Design review of an antibody Fv against a putative Se/S carrier protein-like domain

The binder covers a stretch of strand on the target, together with the neighbouring helix and nearby loops. This surface offers hydrophobic side chains, exposed backbone groups and acidic residues. The target is a putative Se/S carrier protein-like domain-containing protein from Bacillota, and the sequence used may be just one domain of it.

Target sequence: MAIKRELKAVITFSTTTFSLEAERLCKNAMLPGRLIPTPAIISAGCGMAWCTSPENTEDIIKMLQKENIPFQGITELMI

Starting design: VH: EVQLVESGGGLVQPGGSLRLSCAASGYTFTGYDMNWVRQAPGKGLEWMGWIYTRNGLTIYADSVKGRFTFSLDTSKSTAYLQMNSLRAEDTAVYYCARSTYQFGIDYWGQGTLVTVSS VL: DIQMTQSPSSLSASVGDRVTITCKASQNINNFLAWYQQKPGKAPKALIYSASNLQSGVPYRFSGSGSGTDFTLTISSLQPEDFATYYCQQYGPVPYTFGQGTKVEIK

Computed backbone of the complex, before any changes:
């Protein structure tokens, strides 16, 4: 079976503290996604990023802004 | 060749409105985010915010939140800046500038001047 | 919000001088730091991304260093075309912010 890759939105953080707070908030709010090791192609930032489906990005960013957890950036990757 | 061309600047009275355009060419528009940056005469650069070109998600700096709106027309590879309730302190050269999360801003437009004066 | 403070605000230098400009962030921004060059009447031009990486087409006399909160732009041998204003920018946590600029003038 070929490894199936899907288009994912990856939300990056400047510090590990922000990434862990983002995970806590997303889990508590039942928002889709998971914390992943920052993919090697992303050559900057802390070692953890939030991975989710692209359609969920807006809700997650709105939650992070409401809770004052600043993100760094957003990119899309086939994972 | 990457090009960003701002247009729509000019003279406007306080309280007025103005819409700026940023026409992008030479690259895949949705592969980069679009920033708006302004510079008052003789002053430094001020980040106004950005728009995530894949879905239109926006982040605004506090100084412009509520009065300015970013938008896109991806079919024309164009970003827009709608400015309302303009004040004299909004007088500046307005730049669009593309970026990615990794490389920051790598290309700037030439800028368009907005003068807010009676 | 993260405040970016550049030092010095201005400097005078001669062609061939080594020039150093510093940029300090009020909080840890990791390596999400860029440098831009702006000449009068022109748009800024990107020089450095991720604190130390040269943008395409930028001469090797430009270099960047630092991480966390303290960053440096160095021009190893100043050329006539390098007289300009230099800005740092953090692109770590939103909202992104610029330093106030450093003007490099002919002595």
């Amino acid at each position: 079976m070929a490894i199936k890759r899907e288009l994912k939105a990856v939300i990056t953080f400047s510090t590990t503290t922000f990434s862990l707070e983002a995970e806590r908030l997303c889990k508590n709010a039942m928002l889709p996604g998971r914390l992943i090791p920052t993919p090697a192609i992303i050559s900057a930032g802390c070692g953890m990023a939030w991975c989710t489906s692209p359609e969920n990005t807006e809700d997650i960013i709105k939650m992070l802004q409401k809770e004052n957890i600043p993100f760094q950036g957003i990119t899309e990757l086939m994972i | 060749e990457v090009q960003l061309v701002e247009s729509g600047g000019g003279l406007v009275q306080p309280g007025g409105s103005l819409r700026l355009s940023c026409a992008a060419s030479g690259y895949t528009f949705t592969g980069y985010d679009m920033n708006w940056v302004r510079q008052a005469p003789g002053k430094g650069l001020e980040w106004m915010g950005w728009i995530y070109t894949r879905n239109g998600l926006t982040i605004y700096a506090d100084s412009v939140k509520g009065r300015f709106t970013f938008s896109l027309d991806t079919s024309k590879s164009t970003a827009y800046l709608q400015m309302n309730s303009l004040r004299a302190e909004d007088t500046a050269v307005y730049y669009c500038a593309r970026s990615t999360y990794q490389f920051g801003i790598d290309y700037w437009g030439q800028g368009t001047l907005v003068t807010v004066s009676s | 919000d993260i405040q970016m403070t550049q030092s010095p605000s201005s400097l005078s230098a001669s062609v061939g001088d080594r020039v150093t400009i510093t940029c300090k962030a009020s909080q840890n921004i990791n390596n999400f730091l860029a440098w831009y060059q702006q000449k009068p009447g022109k748009a800024p031009k990107a020089l450095i991304y991720s604190a130390s990486n040269l943008q395409s087409g930028v001469p090797y006399r430009f270099s960047g260093s630092g991480s966390g909160t303290d960053f440096t732009l160095t021009i190893s041998s100043l050329q006539p075309e390098d007289f300009a204003t230099y800005y740092c920018q953090q692109y770590g946590p939103v909202p992104y912010t610029f330093g106030q600029g450093t003007k490099v003038e002919i002595k």

Binder residues carry H: for the heavy chain or L: for the light chain, and target residues have no prefix. Numbering runs sequentially along each chain rather than following an antibody scheme. All structures and binding changes here are computational predictions, not experimental observations.

At the start, CDR-H2 lies against Glu58, Ile61 and Gln65 of the helix and against Phe71, Ile74 and Glu76. CDR-H3 spans the strand and the loop around Ile42, CDR-L1 reaches Ser14 and Gly45, and CDR-L3 runs along Pro70 to Gln72.

Design 1. The predicted affinity of the H:Asp33Phe variant, set against the starting design, comes out far behind. The aspartate in CDR-H1 only grazes Ile74, and with phenylalanine the binder cannot be placed reliably. A bulky ring may not fit so close to the strand.

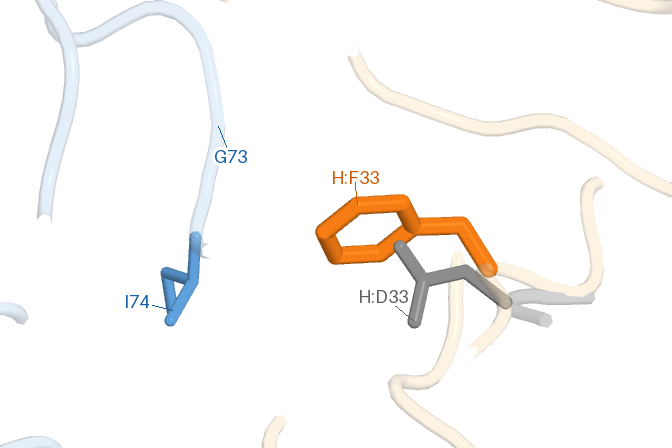
H:Asp33Phe beside Gly73 and Ile74, with the old side chain gray, the new one orange and target residues blue. These views use one predicted model apiece and draw its polar contacts as dashes; a bond that most other predictions lack is treated as absent in the text.

Design 2. Carrying L:Tyr91Asn, the binder is predicted to be greatly impaired relative to the running best, still the starting design. This CDR-L3 tyrosine hydrogen-bonds to Gln72 through its backbone, which asparagine could also do. The variant's binding position is uncertain, and the contacts do not explain the loss.

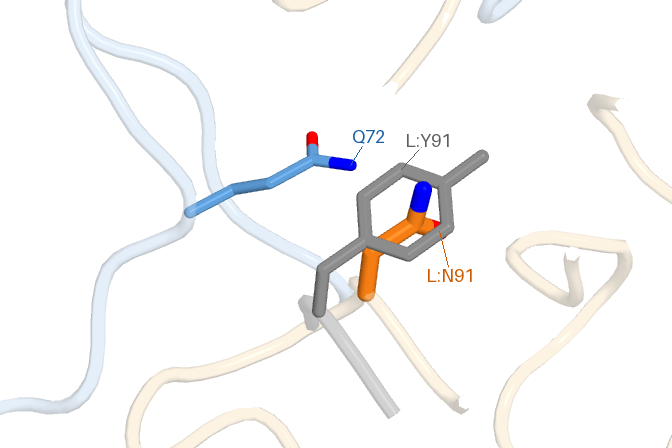
L:Tyr91Asn next to the target's Gln72.

Design 3. Upon L:Tyr96Glu, the complex is expected to form far less readily. The tyrosine reaches from CDR-L3 to hydrogen-bond with the Gln72 backbone, while the variant yields no dependable structure. Glutamate is shorter and, when charged, cannot donate a side-chain hydrogen bond, so it probably fails to replace that link.

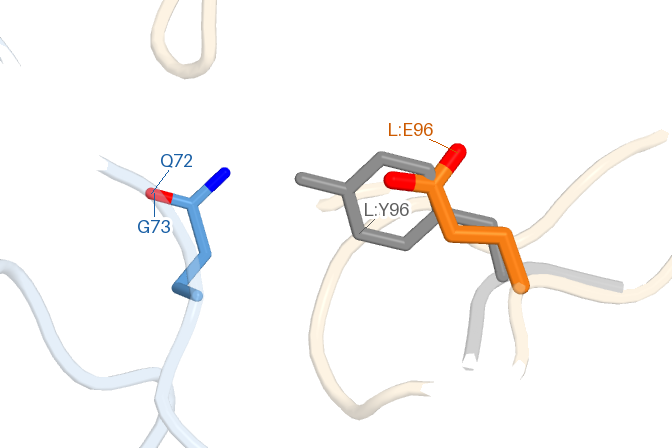
L:Tyr96Glu overlaid on the earlier design's pose, with Gln72 and Gly73.

Design 4. When H:Tyr101Phe and L:Gly92Glu are introduced, the modelled complex is much weaker. H:Tyr101 in CDR-H3 rests against Ile42, Gly73 and Thr75 and bonds to Gln72 through its backbone, while L:Gly92 skims Ser14, Phe71 and Gln72. The new contacts are uncertain. Glutamate may crowd the space left by glycine, but its effect cannot be separated from the loss of the tyrosine hydroxyl.

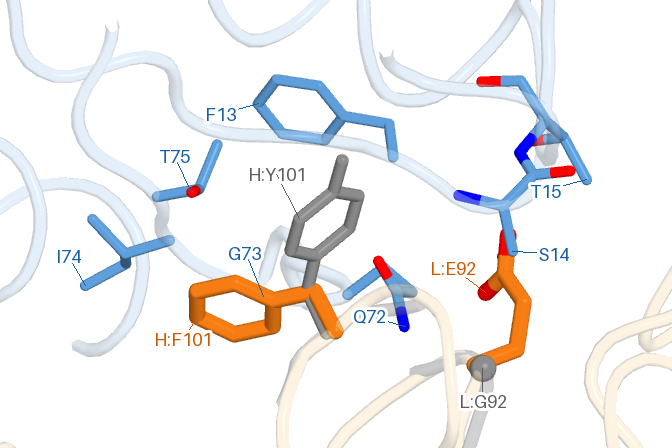
H:Tyr101Phe and L:Gly92Glu overlaid on the earlier pose, near Ser14 and Gln72 to Thr75.

Design 5. The computed affinity of the variant with L:Asn28Leu, L:Asn31Val and L:Tyr96Thr falls far behind the running best, and no clear binding arrangement emerges. L:Asn28 sits lightly against Ser14 and Thr15, and L:Asn31 against Ala44 and Gly45. Threonine is probably too short for the tyrosine's bond to the Gln72 backbone, in keeping with design 3, though making CDR-L1 more hydrophobic may also contribute.

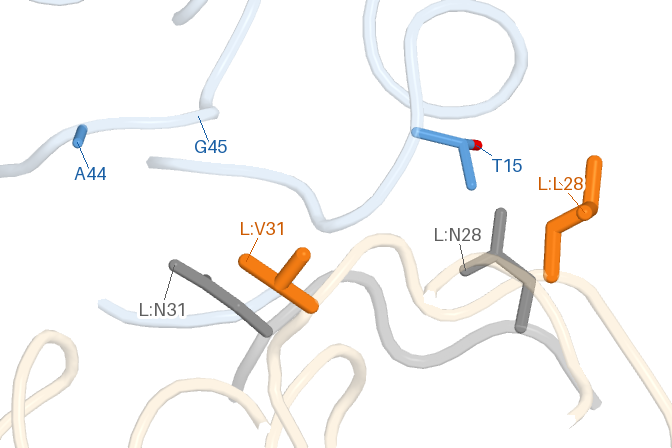
L:Asn28Leu and L:Asn31Val with Thr15, Ala44 and Gly45.

Design 6. Carrying L:Tyr91Trp and L:Gly92Ser, the binder is severely impaired in predicted binding. Both mutations enlarge CDR-L3 where the backbone of L:Tyr91 bonds to Gln72 and the glycine brushes the target. Crowding is plausible, but the variant has no trustworthy placement and neither mutation is tested alone.

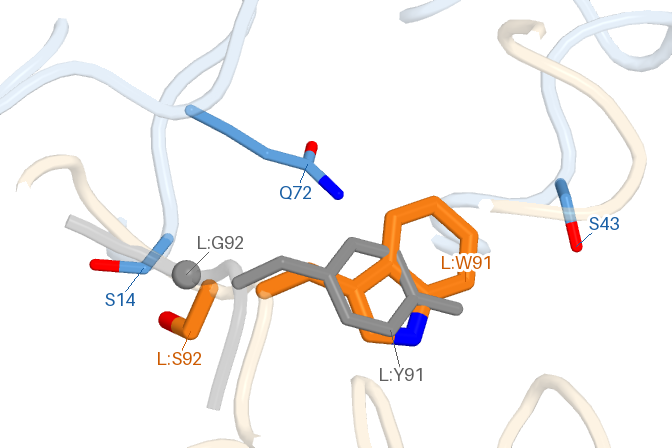
L:Tyr91Trp and L:Gly92Ser with Ser14, Ser43 and Gln72.

Design 7. Upon H:Arg54Met, the complex is predicted to form much less readily. The CDR-H2 arginine lies against Glu76 and makes a salt bridge with it. Methionine keeps a long, flexible chain but has no charge, which suggests that the charge pairing matters, although the variant's own contacts cannot be assigned.

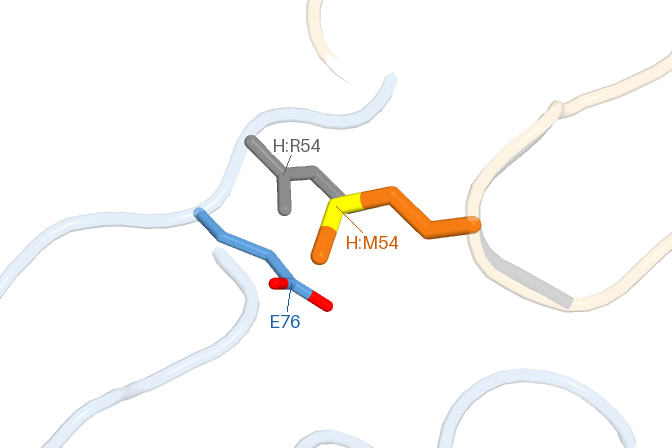
H:Arg54Met overlaid on the earlier pose, beside Glu76.

Design 8. When H:Asn55Ser and H:Tyr101Gln are introduced, the modelled complex is tighter, and this design becomes the running best. H:Asn55 only brushes Thr57, and serine makes no lasting contact. H:Gln101 lies against Gln72 and Gly73 and hydrogen-bonds to Gln72 with its side chain, where tyrosine uses its backbone. Elsewhere, H:Tyr52 gains a bond to Glu76 and H:Gln102 a bond to the Ile41 backbone, while CDR-L1 loses packing at Ala44 and Gly45. A slimmer, polar side chain may suit the strand better, but the gain belongs to the pair.

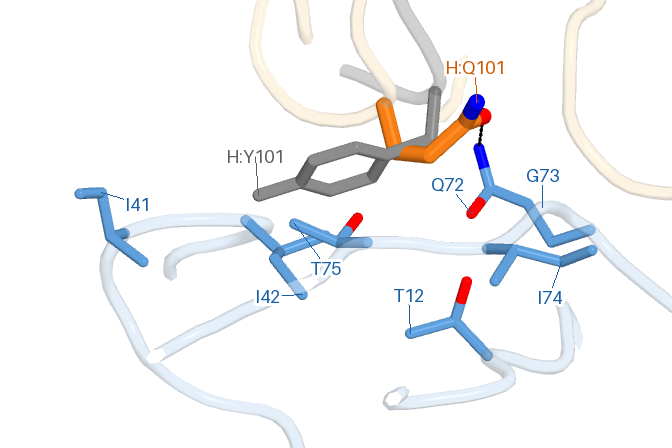
H:Tyr101Gln among Thr12, Ile41, Ile42 and Gln72 to Thr75.

Design 9. The expected affinity of the variant with H:Ile59Leu, L:Ile29Leu and L:Asn30Phe comes out far behind the new running best. H:Ile59 rests on Phe71, whereas both CDR-L1 residues make only glancing contact around Ser14. The variant's position is unresolved, so altered packing at Phe71, a reshaped CDR-L1 or the added ring could each be responsible.

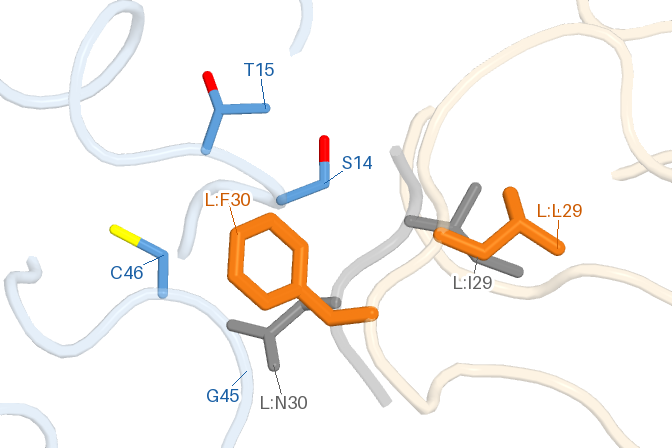
L:Ile29Leu and L:Asn30Phe with Ser14, Thr15, Gly45 and Cys46.

Design 10. Carrying L:Tyr91Thr, the binder is predicted to bind less well than the running best. The backbone bond to Gln72 survives. L:Asn31 loses a hydrogen bond to Ser43, while H:Gln101 gains bonds to Thr75 and the Ile74 backbone, and H:Trp50 meets Ile74. These exchanges do not clearly explain the decline; the tyrosine ring may help support the surrounding loops.

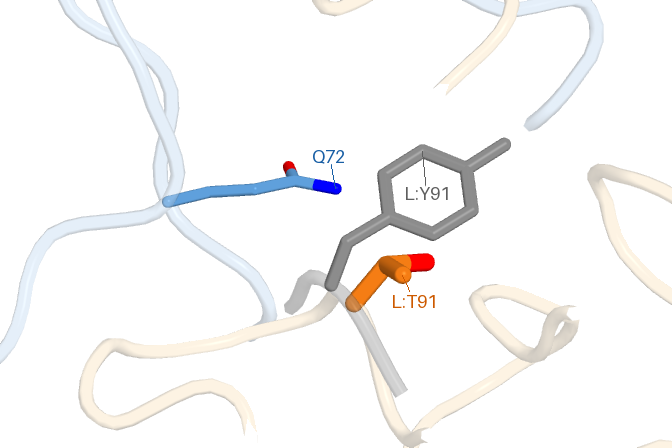
L:Tyr91Thr beside Gln72.

Design 11. Upon H:Leu57Ile, the complex is expected to form more readily, and the mutation joins the running best. Leucine contacts Glu58 and Ile61 on the helix. Isoleucine keeps both and adds Thr57, while nearby H:Trp50 gains packing against Ile74. Since size and hydrophobicity hardly change, branching closer to the backbone probably gives a better fit to the helix.

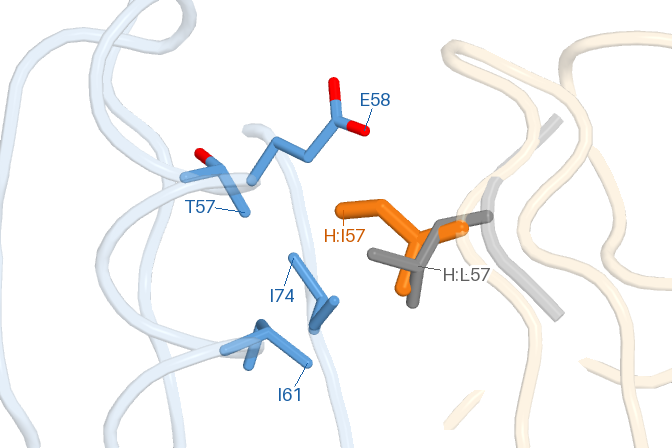
H:Leu57Ile with Thr57, Glu58, Ile61 and Ile74.

Design 12. When L:Tyr91Asn is introduced into this running best, the computed complex is weaker. The backbone bond to Gln72 remains, but H:Gln101 trades its own bond to Gln72 for bonds to Thr12 and the Ile74 backbone, and H:Gln102 no longer packs against Ile41. As with threonine, removing the ring appears to act indirectly, by shifting CDR-H3.

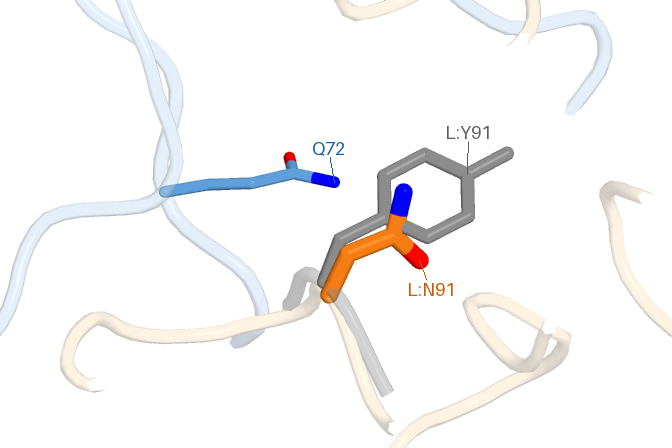
L:Tyr91Asn shown with Gln72.

Design 13. The predicted affinity of the variant with H:Arg54Asn, H:Gln102His and L:Tyr91Asn trails the running best by a wide margin. The mutations remove the charge that pairs with Glu76, replace the glutamine lying against Ile41 and repeat the change in design 12. No reliable complex emerges. Losing the salt bridge is a likely contributor, given design 7, but is not isolated here.

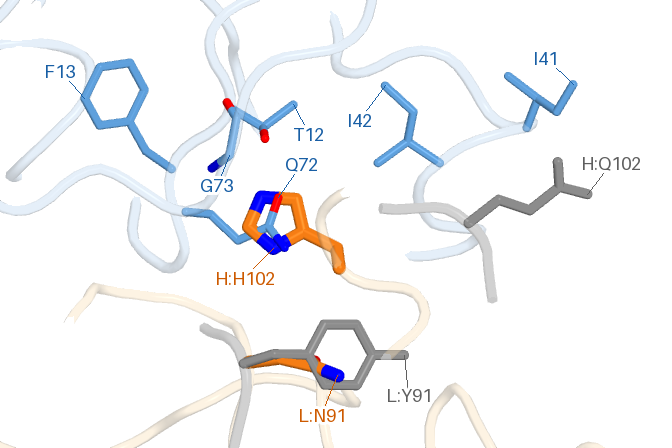
H:Gln102His and L:Tyr91Asn overlaid on the earlier pose, near Thr12, Ile41, Ile42 and Gln72.

Design 14. Carrying H:Asp33Glu, H:Gly104Ser and L:Tyr91Asn, the binder is improved in predicted binding, and all three mutations pass into the running best. Where aspartate only grazes Ile74, the longer glutamate hydrogen-bonds to its backbone. Neither glycine nor serine at H:104 holds a steady contact, and L:Asn91 keeps the backbone bond to Gln72. H:Gln101 gives up its Gln72 bond and Gly73 packing for a bond to the Glu76 backbone, H:Tyr52 settles against Glu76, and H:Arg54 reaches Pro54. Glutamate may supply reach without the bulk of phenylalanine, but no single mutation can take the credit, and L:Tyr91Asn alone is unfavorable in the earlier backgrounds.

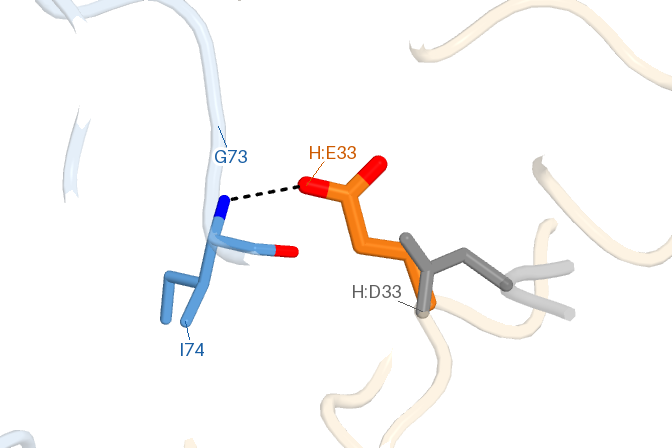
H:Asp33Glu beside Gly73 and Ile74.

Design 15. Upon H:Gly31Tyr, H:Tyr52Leu and L:Asn30Met, the complex is predicted to form far less readily, and its geometry is uncertain. H:Tyr52 covers Ile74 and Glu76 and hydrogen-bonds to the latter, while L:Asn30 bonds to the Ser14 backbone. Their hydrophobic replacements are poorly suited to these bonds, and tyrosine at H:31 adds bulk where glycine just meets Glu76. Any of these could account for the loss.

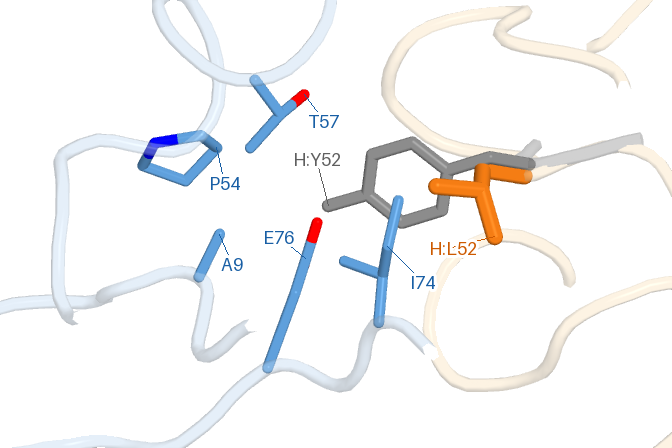
H:Tyr52Leu overlaid on the earlier pose, with Pro54, Thr57, Ile74 and Glu76.

Design 16. When H:Trp50Gln, H:Thr58Lys and L:Asn31Ser are introduced, the modelled complex is about as tight, and the running best stands. Tryptophan packs against Phe71 and Ile74, while H:Thr58 and L:Asn31 lightly touch Gln65 and Ser43, respectively. None of the replacements keeps a steady contact. H:Glu33 loses its bond to the Ile74 backbone, and H:Tyr52 leaves Glu76 to bond there instead. New packing of H:Ile57 against Ile74 and H:Gln101 against Ile41 may offset the missing ring.

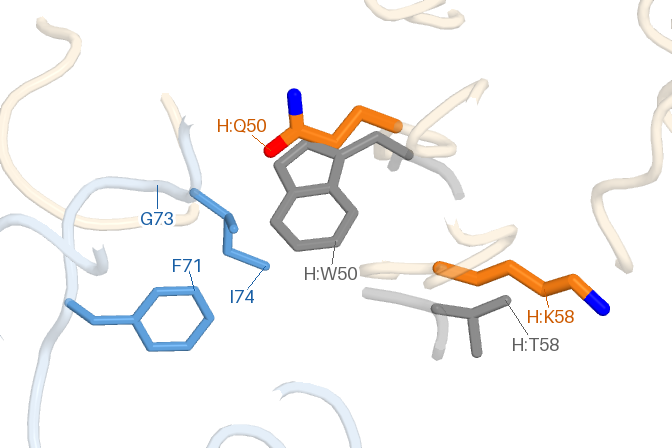
H:Trp50Gln and H:Thr58Lys with Phe71, Gly73 and Ile74.

Design 17. The computed affinity of the L:Val94Ile variant comes out roughly even with the running best, so valine stays. Valine packs against Phe71 and shares a backbone-to-backbone hydrogen bond with it; isoleucine touches both Phe71 and Gln72 but lacks that bond. Elsewhere, the H:Thr58 backbone gains a bond to Gln65 and L:Asn30 loses its bond to Ser14. The gains and losses appear to cancel.

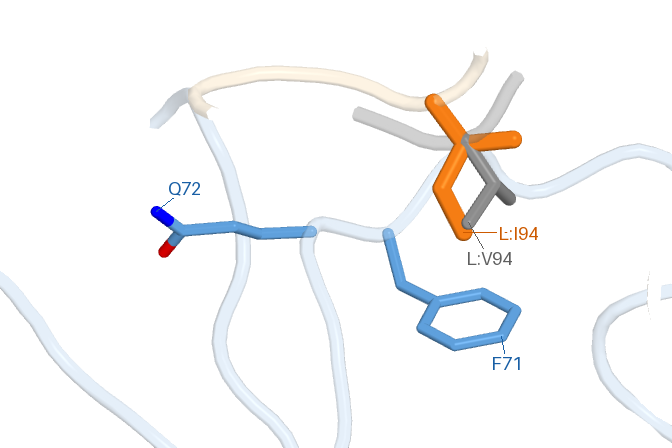
L:Val94Ile beside Phe71 and Gln72.

Design 18. Carrying H:Trp50Leu, the binder is impaired in predicted binding, and the mutation is not kept. Leucine loses the tryptophan's contacts with Phe71 and Ile74, and H:Glu33 and H:Tyr52 rearrange as in design 16. Hydrophobicity alone seems insufficient here. Because design 16 also lacks the ring yet holds even, the cost probably depends on the replacement or on the accompanying mutations.

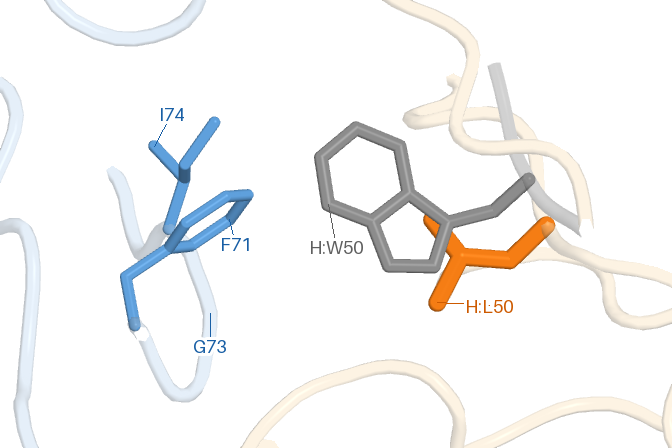
H:Trp50Leu with Phe71, Gly73 and Ile74.

The overall best is design 14, which is predicted to bind far better than the start and has a confidently modelled interface. It carries H:Asp33Glu, H:Asn55Ser, H:Leu57Ile, H:Tyr101Gln, H:Gly104Ser and L:Tyr91Asn.

Final design: VH: EVQLVESGGGLVQPGGSLRLSCAASGYTFTGYEMNWVRQAPGKGLEWMGWIYTRSGITIYADSVKGRFTFSLDTSKSTAYLQMNSLRAEDTAVYYCARSTQQFSIDYWGQGTLVTVSS VL: DIQMTQSPSSLSASVGDRVTITCKASQNINNFLAWYQQKPGKAPKALIYSASNLQSGVPYRFSGSGSGTDFTLTISSLQPEDFATYYCQQNGPVPYTFGQGTKVEIK

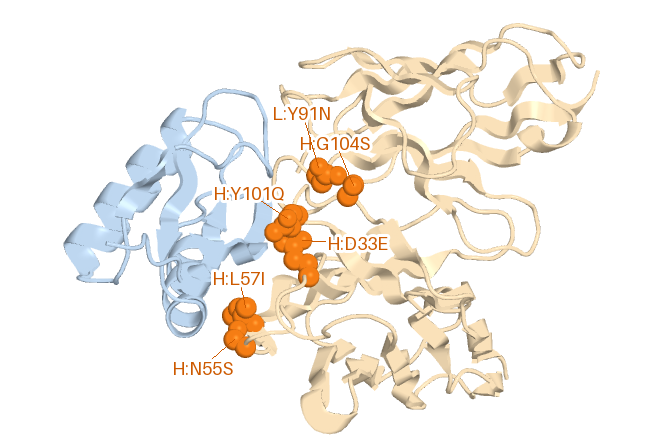
The whole final complex, with the target pale blue, the binder pale orange and side chains that differ from the start as orange spheres.

The predictions favor a binder that hydrogen-bonds along the target's backbone from Phe71 to Glu76. L:Val94 pairs with Phe71, L:Tyr96 with Gln72, H:Glu33 with Ile74 and H:Gln101 with Glu76. Flexible polar side chains suit H:33 and H:101, although both arrive alongside other mutations. The Glu76 side chain calls for a positive charge at H:54, supported by the hydroxyl of H:Tyr52. On the flanking loops, H:Gln102 and L:Asn30 bond to the backbones of Ile41 and Ser14.

Around these bonds, the favored packing comes from isoleucine at H:57 against the helix, H:Trp50 and H:Ile59 against Phe71, and H:Phe103, which is never varied, across the strand. L:94 accepts valine or isoleucine. At L:91, tyrosine beats every replacement made alone, and asparagine is favored only together with H:Glu33 and H:Ser104.

The predictions argue against phenylalanine at H:33, leucine at H:50, a neutral residue at H:54 and shorter replacements for L:Tyr96. Larger residues at L:92 and hydrophobic replacements for the CDR-L1 asparagines also warrant caution, though that evidence comes only from combined mutations.